Researcher: The target is a DeoR family transcriptional regulator from Prevotella, possibly just one domain of it: MGNFNERQAQIIKLFADEPTAMVTIKDLEVKFGVSPTTAKSDIIGLLGENIVSEISLNKVKRAYIKGDGLDELLSKA

The starting binder is a nanobody: QVQLVESGGGLVQAGGSLRLSCAASGFTSSLDLVAWFRRAPGKEREFVAYIRWLGGDTEYTDSVKGRFTISRDHAKNTVSLQMNSLRPEDTAVYYCAKQDWSEYRIKRYWGQGTRVTVSA

In silico complex, binder last:
């Protein structure tokens, strides 16, 4: 099992509960009351485990969706 | 109560315009948004645009910037997509999707889709 902080655990649960969700860094800033840097750091950790995947909304803006590794992670619980 | 009712699709010649509407309700959070996605024949669904219901901030995929405008009307509980300078590659079924944030959940709701065909 990966070593996830409380915010990352909540993000995992959000995608587990709604597999079609699309989340931005700004969403995480507002939801958790954290800086953009903190929100990005949380997401980078989840990207590294393929728990989330990055998509381009356009050349500037990214969003995050469920990654293939999420199902693997949930099967070990 | 959340209801997504799409309208405004049809057949139009290249260079023409269409306006799609999505009737939606139940917005309560600053994170709530409505997005348009589209699916062309034989392709995966792709992001077109979104607008946050309360804040009004928008994003567009690059291929529609300058041609499509998403807007919201709080009084009518609608989100609209004004599509100008249409091209054959815009041909797709267009879906309205609402994404709500509650204290512990994200919920996404999808409309049934409205077909847009752009002829050469």
């Amino acid at each position: 099992m990966g070593n996830f902080n409380e915010r990352q655990a909540q993000i995992i649960k959000l995608f587990a509960d709604e597999p079609t969700a699309m989340v931005t860094i700004k969403d995480l800033e507002v939801k958790f009351g954290v800086s953009p840097t903190t929100a990005k750091s949380d997401i980078i950790g989840l990207l590294g485990e393929n728990i989330v995947s990055e998509i381009s909304l356009n050349k500037v803006k990214r969003a995050y969706i469920k990654g293939d590794g999420l199902d693997e992670l949930l099967s070990k619980a | 109560q959340v209801q997504l009712v799409e309208s405004g699709g049809g057949l139009v010649q290249a260079g023409g315009s269409l306006r799609l509407s999505c009737a939606a309700s139940g917005f309560t959070s600053s994170l709530d948004l409505v997005a348009w996605f589209r699916r062309a024949p034989g392709k995966e669904r792709e992001f077109v645009a979104y607008i946050r219901w309360l804040g009004g901030d928008t994003e567009y995929t690059d291929s529609v910037k300058g041609r499509f405008t998403i807007s919201r009307d709080h009084a009518k509980n609608t989100v609209s997509l004004q599509m100008n300078s249409l091209r054959p590659e815009d041909t797709a079924v267009y879906y309205c999707a609402k994404q709500d944030w509650s204290e512990y959940r994200i919920k996404r709701y999808w409309g049934q889709g409205t077909r847009v065909t752009v002829s050469a």

Where do they meet?

Modeller: All the structures and binding outcomes here are computational estimates, and none has been measured. Residues are numbered sequentially along each chain, with no antibody scheme.

The nanobody's CDR3 lays W101 against target L14, V23, D27 and K31, and follows the target loop around E18 to M22. CDR1 touches target V30 and K31, while CDR2 reaches T24 and D27. Framework residues rest on target M22 and the stretch from L57 to K59.

Researcher: With that as the baseline, what does Q99→H in CDR3 do?

Modeller: The predicted effect is strongly negative. The glutamine hydrogen-bonds to the backbone of target M22, and with histidine no reliable binding arrangement emerges. A rigid ring may be unable to place its polar atoms where the flexible amide does. Q99 stays.

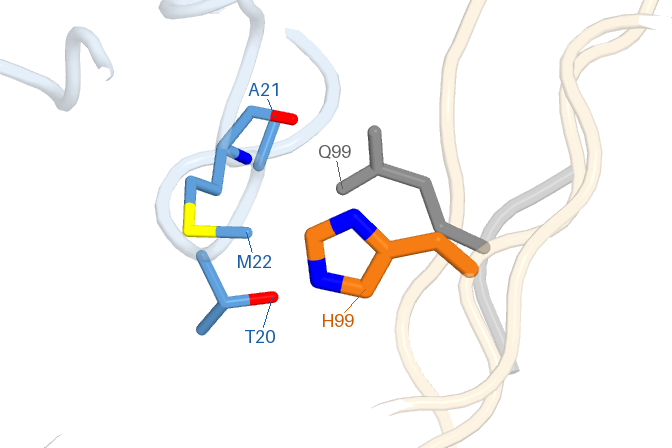
Q99→H, with the old side chain in gray, the new one in orange, and target T20, A21 and M22 in blue. Each close-up shows one of several predicted models, with close polar atoms joined by dashes; the description keeps to bonds found in a majority of the models.

Researcher: What about R52→Y in CDR2?

Modeller: That design ranks better and becomes the baseline. Arginine forms a salt bridge with target D27 and a hydrogen bond with T24, whereas tyrosine hydrogen-bonds to D27. Binder F47 also loses its contact with target M22. These contacts alone don't explain the gain, though a less flexible side chain may cost less to hold in place.

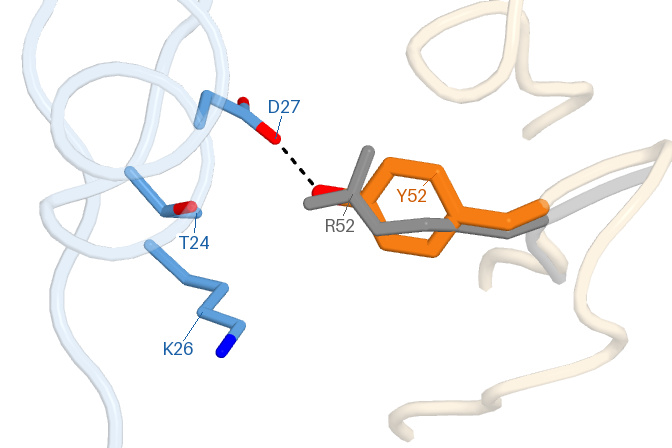
R52→Y beside target T24, K26 and D27.

Researcher: And K107→F in CDR3?

Modeller: Predicted affinity falls sharply, so K107 is kept. The lysine only grazes target E18, yet with phenylalanine the complex can't be placed reliably. Such a faint contact hardly accounts for that; the charge or an effect on loop shape may matter.

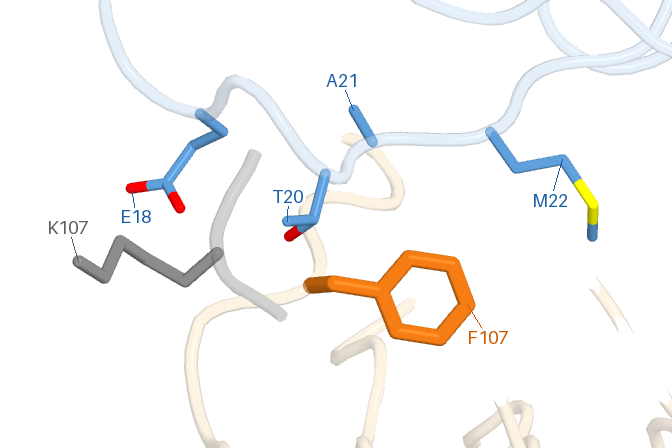
K107→F with target E18, T20, A21 and M22.

Researcher: How does S30→R in CDR1 fare?

Modeller: It is predicted to be neutral and isn't carried forward. Serine just brushes target V30, and arginine finds no lasting partner, which suggests a peripheral position. Binder S102 gains a backbone hydrogen bond to target K31, without evident benefit.

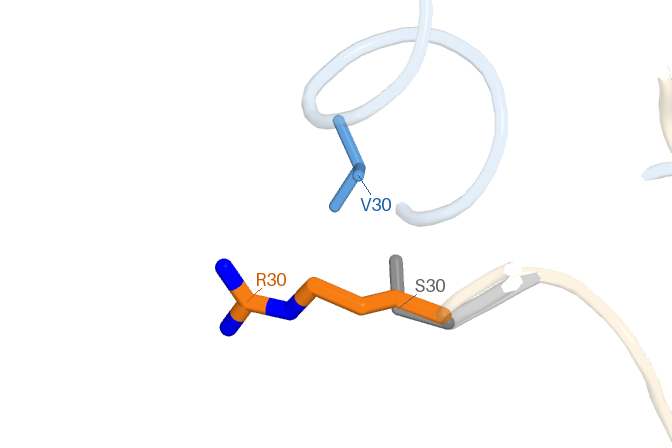
S30→R near target V30.

Researcher: What happens with R108→Y in CDR3?

Modeller: The modelled interaction gets weaker, and the baseline stands. Both residues lie against target E18 and make a backbone hydrogen bond to it. Tyrosine trades arginine's contacts with target T20 for packing on A21 and a hydrogen bond to the M22 backbone.

Meanwhile, binder Q99 loses its own bond to that backbone, and binder Y50 leaves target L57. The ring may be displacing a more useful partner, a cost that gains elsewhere, including a salt bridge from binder K107 to target E18, apparently don't repay.

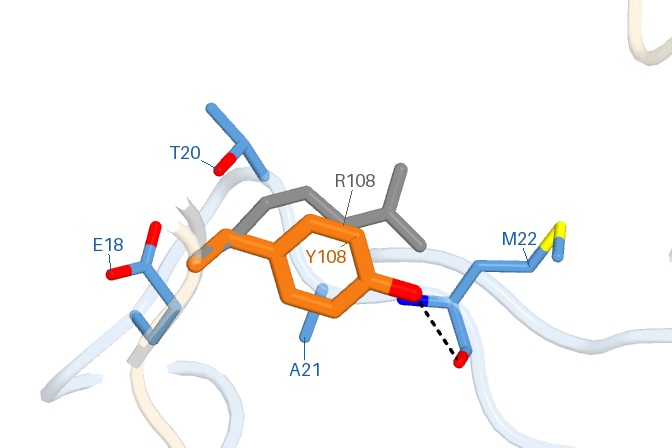
R108→Y alongside target E18, T20, A21 and M22.

Researcher: Back in CDR2, what about Y52→D?

Modeller: It ranks far worse, so tyrosine remains. Y52 hydrogen-bonds to target D27, while the aspartate design has no dependable docked structure. Repulsion between two neighbouring carboxylates is a likely reason.

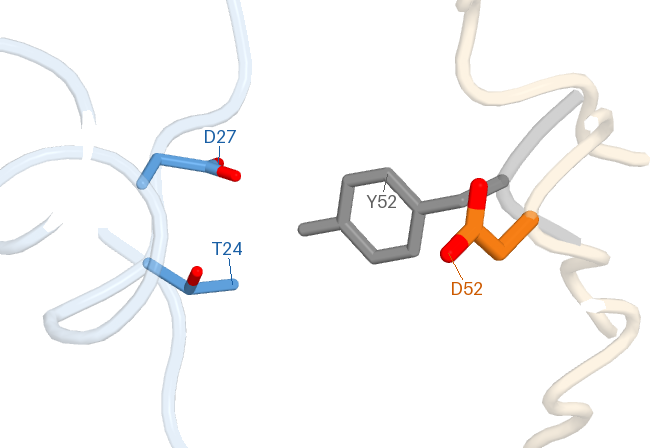
Y52→D with target T24 and D27.

Researcher: What does Y104→F do in CDR3?

Modeller: Predicted affinity is about the same, and Y104 stays. Tyrosine rests against target Q10; phenylalanine keeps that contact and adds K31 and F32. The hydroxyl seems dispensable, and the extra packing brings no clear advantage.

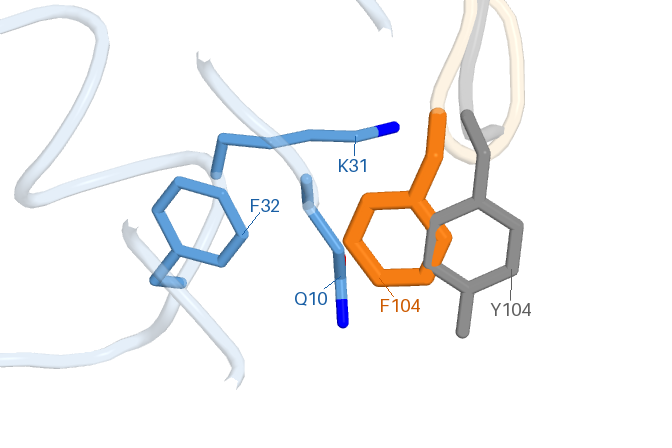
Y104→F with target Q10, K31 and F32.

Researcher: And L33→K in CDR1?

Modeller: The predicted effect is positive, and K33 joins Y52 in the baseline. Leucine has no consistent contact with the target, but lysine forms a salt bridge with target D27. It plausibly supplies the charge partner that D27 lost with R52→Y, while the tyrosine keeps its hydrogen bond.

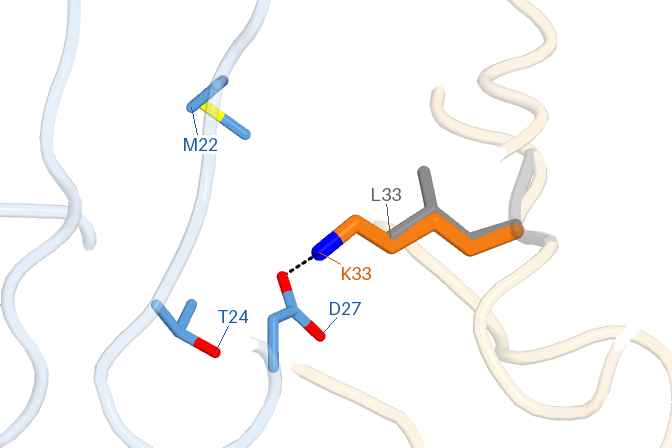
L33→K near target M22, T24 and D27.

Researcher: How about L31→N in the same loop?

Modeller: Predicted affinity falls, so L31 is retained. Leucine sits against target D27, V30 and K31, whereas asparagine only skims K31. This helix face seems to suit a nonpolar side chain that can cover the valine and the lysine's hydrocarbon stem. New hydrogen bonds from binder K33, Y52 and W101 don't make up the difference.

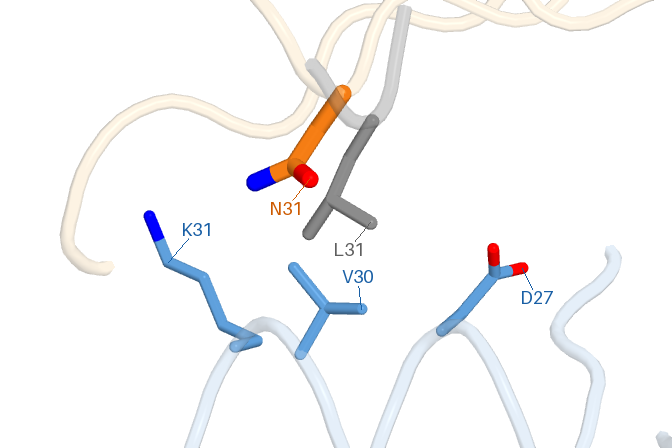
L31→N beside target D27, V30 and K31.

Researcher: What is the outcome of Y104→D in CDR3?

Modeller: It ranks about level with the baseline and isn't adopted. In this baseline, tyrosine makes only glancing contact with target L14 and K31, and aspartate is similarly loose against those two and Q10. Tolerating both phenylalanine and aspartate suggests the position contributes little.

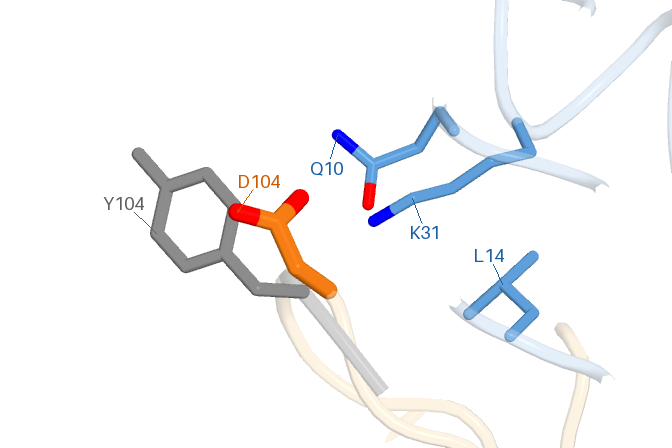
Y104→D with target Q10, L14 and K31.

Researcher: And I106→L, also in CDR3?

Modeller: The substitution is predicted to be neutral, leaving I106 in place. Both isomers nestle against target L14, E18 and A21, and binder W101 picks up a contact with target L28. The patch appears to accept either branching pattern in a hydrophobic side chain of this size.

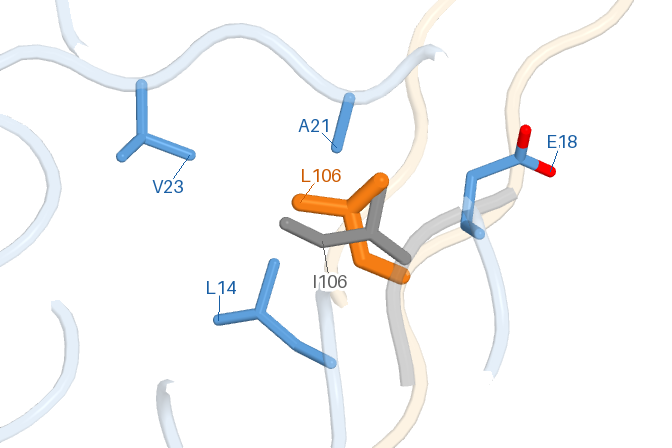
I106→L with target L14, E18, A21 and V23.

Researcher: What about S102→W in that loop?

Modeller: The modelled interaction is essentially unchanged, and serine stays. Its backbone hydrogen bond to target K31 disappears, and tryptophan makes no stable contact. That bond seems to matter little, and the large ring probably points away from the target.

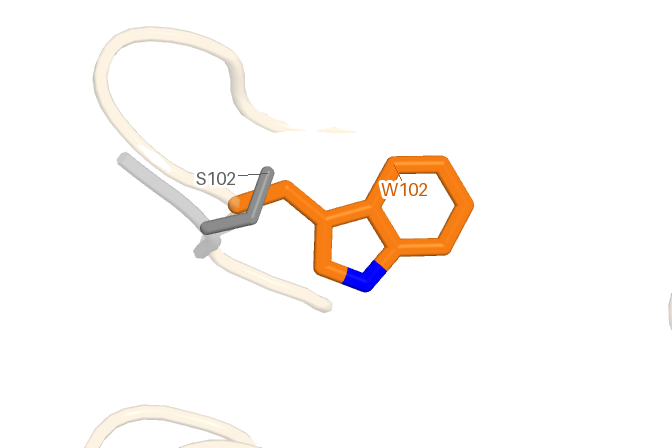
S102→W, with no target residue near enough to be drawn.

Researcher: How does Y52→H in CDR2 compare?

Modeller: It ranks worse, so the baseline keeps Y52. Histidine still hydrogen-bonds to target D27, but tyrosine in this baseline also packs against that residue. The larger ring may matter along with the polar group, since the hydrogen bond alone doesn't match it.

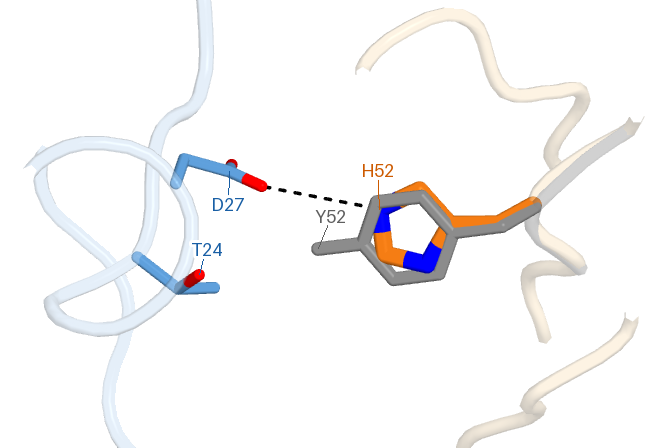
Y52→H beside target T24 and D27.

Researcher: What does Q99→I do in CDR3?

Modeller: It is predicted to be strongly deleterious and is dropped. No trustworthy pose is found. Isoleucine's side chain can't reproduce glutamine's hydrogen bond to the target M22 backbone, and its branching close to the main chain may also crowd the loop.

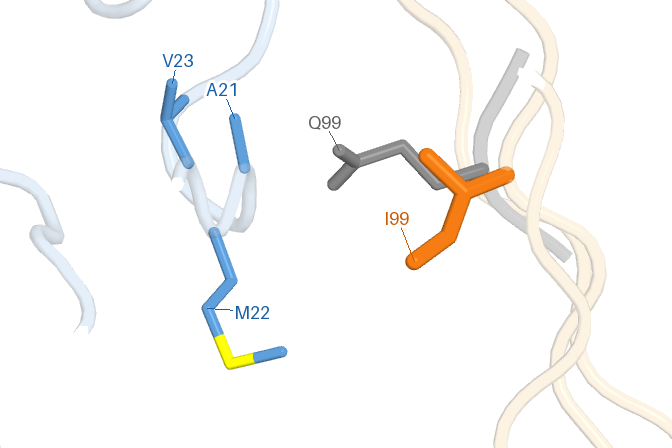
Q99→I near target A21, M22 and V23.

Researcher: And Q99→L?

Modeller: The modelled interaction gets much weaker, and glutamine again stays. Leucine loses the bond to target M22 and makes only faint contact with L14 and V23. Binder W101 comes away from target V23 and D27, and binder E103 loses its backbone bond to target K31. Binder Y50 and Y52 gain contacts around target T24 and K26, suggesting a shifted interface. Taken with histidine and isoleucine, this implies that the glutamine amide helps seat CDR3.

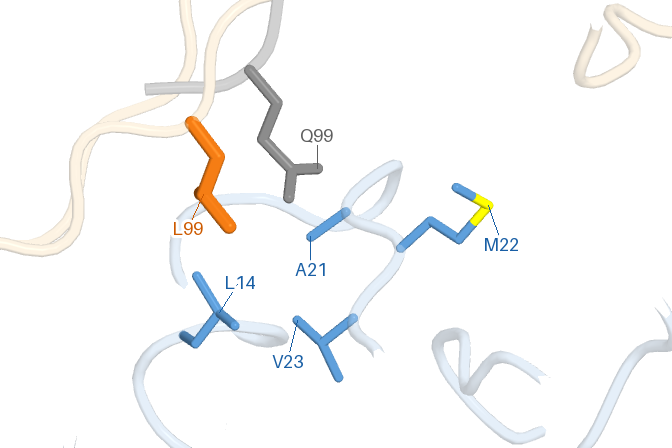
Q99→L with target L14, A21, M22 and V23.

Researcher: What happens with E103→D in CDR3?

Modeller: Predicted affinity holds about steady, and E103 remains. Both residues make a backbone hydrogen bond to target K31, which probably explains why shortening the side chain matters so little.

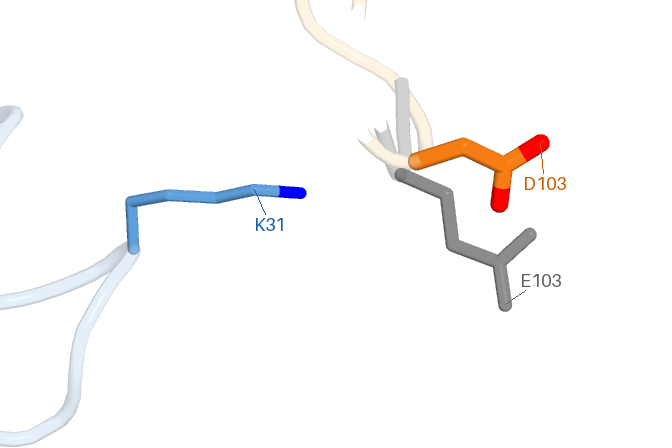
E103→D beside target K31.

Researcher: How does R108→V in CDR3 fare?

Modeller: Predicted affinity rises, making this design the baseline. Valine preserves arginine's packing against target E18 and the backbone hydrogen bond to it. Binder W110 now lies against target T20 and hydrogen-bonds to it, and binder Y50 gains contact with target M22. A compact side chain may let its neighbours settle onto the target loop, where tyrosine appears to intrude on the bond made by binder Q99.

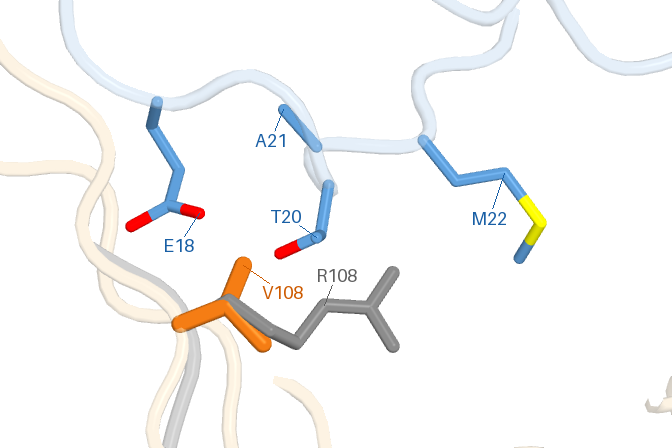
R108→V alongside target E18, T20, A21 and M22.

Researcher: Which design is best overall?

Modeller: The one carrying R52→Y + L33→K + R108→V. It ranks far better than the start, and its interface is predicted with confidence. Its sequence is: QVQLVESGGGLVQAGGSLRLSCAASGFTSSLDKVAWFRRAPGKEREFVAYIYWLGGDTEYTDSVKGRFTISRDHAKNTVSLQMNSLRPEDTAVYYCAKQDWSEYRIKVYWGQGTRVTVSA

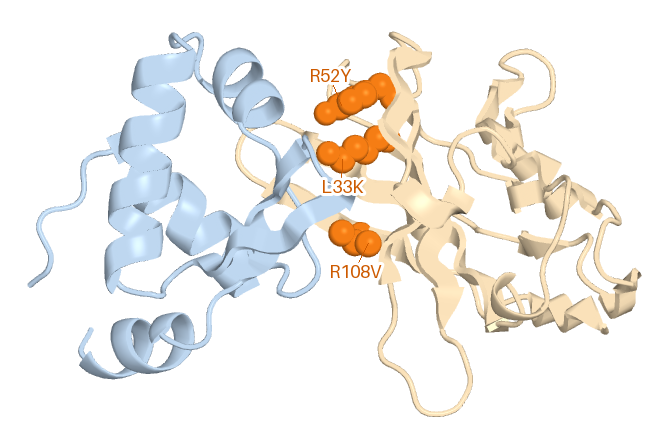
The whole final complex, with the target in pale blue, the binder in pale orange and the side chains that differ from the start as orange spheres.

Researcher: So what does this target want from a binder?

Modeller: The predictions favor glutamine at binder position 99, bonded to the backbone of target M22. Around target D27, they favor binder K33 for a salt bridge and Y52 for a hydrogen bond, with nonpolar L31 on the same target helix. By target E18, they favor a compact valine at binder 108 and accept either isoleucine or leucine at 106.

Binder W101 makes broad contact with the target helices, F37, F47 and Y50 cover target M22, and binder residues 59 to 62 meet the target around N58. None of these is substituted, so their importance is inferred from contacts alone. Binder positions 30, 102, 103 and 104 tolerate the substitutions tried but gain nothing clear.

The predictions disfavor histidine, isoleucine or leucine at binder 99, aspartate or histidine at 52, asparagine at 31, phenylalanine in place of K107, and tyrosine at 108. They favor adding contacts while preserving those that already hold the target's M22 loop and D27 helix.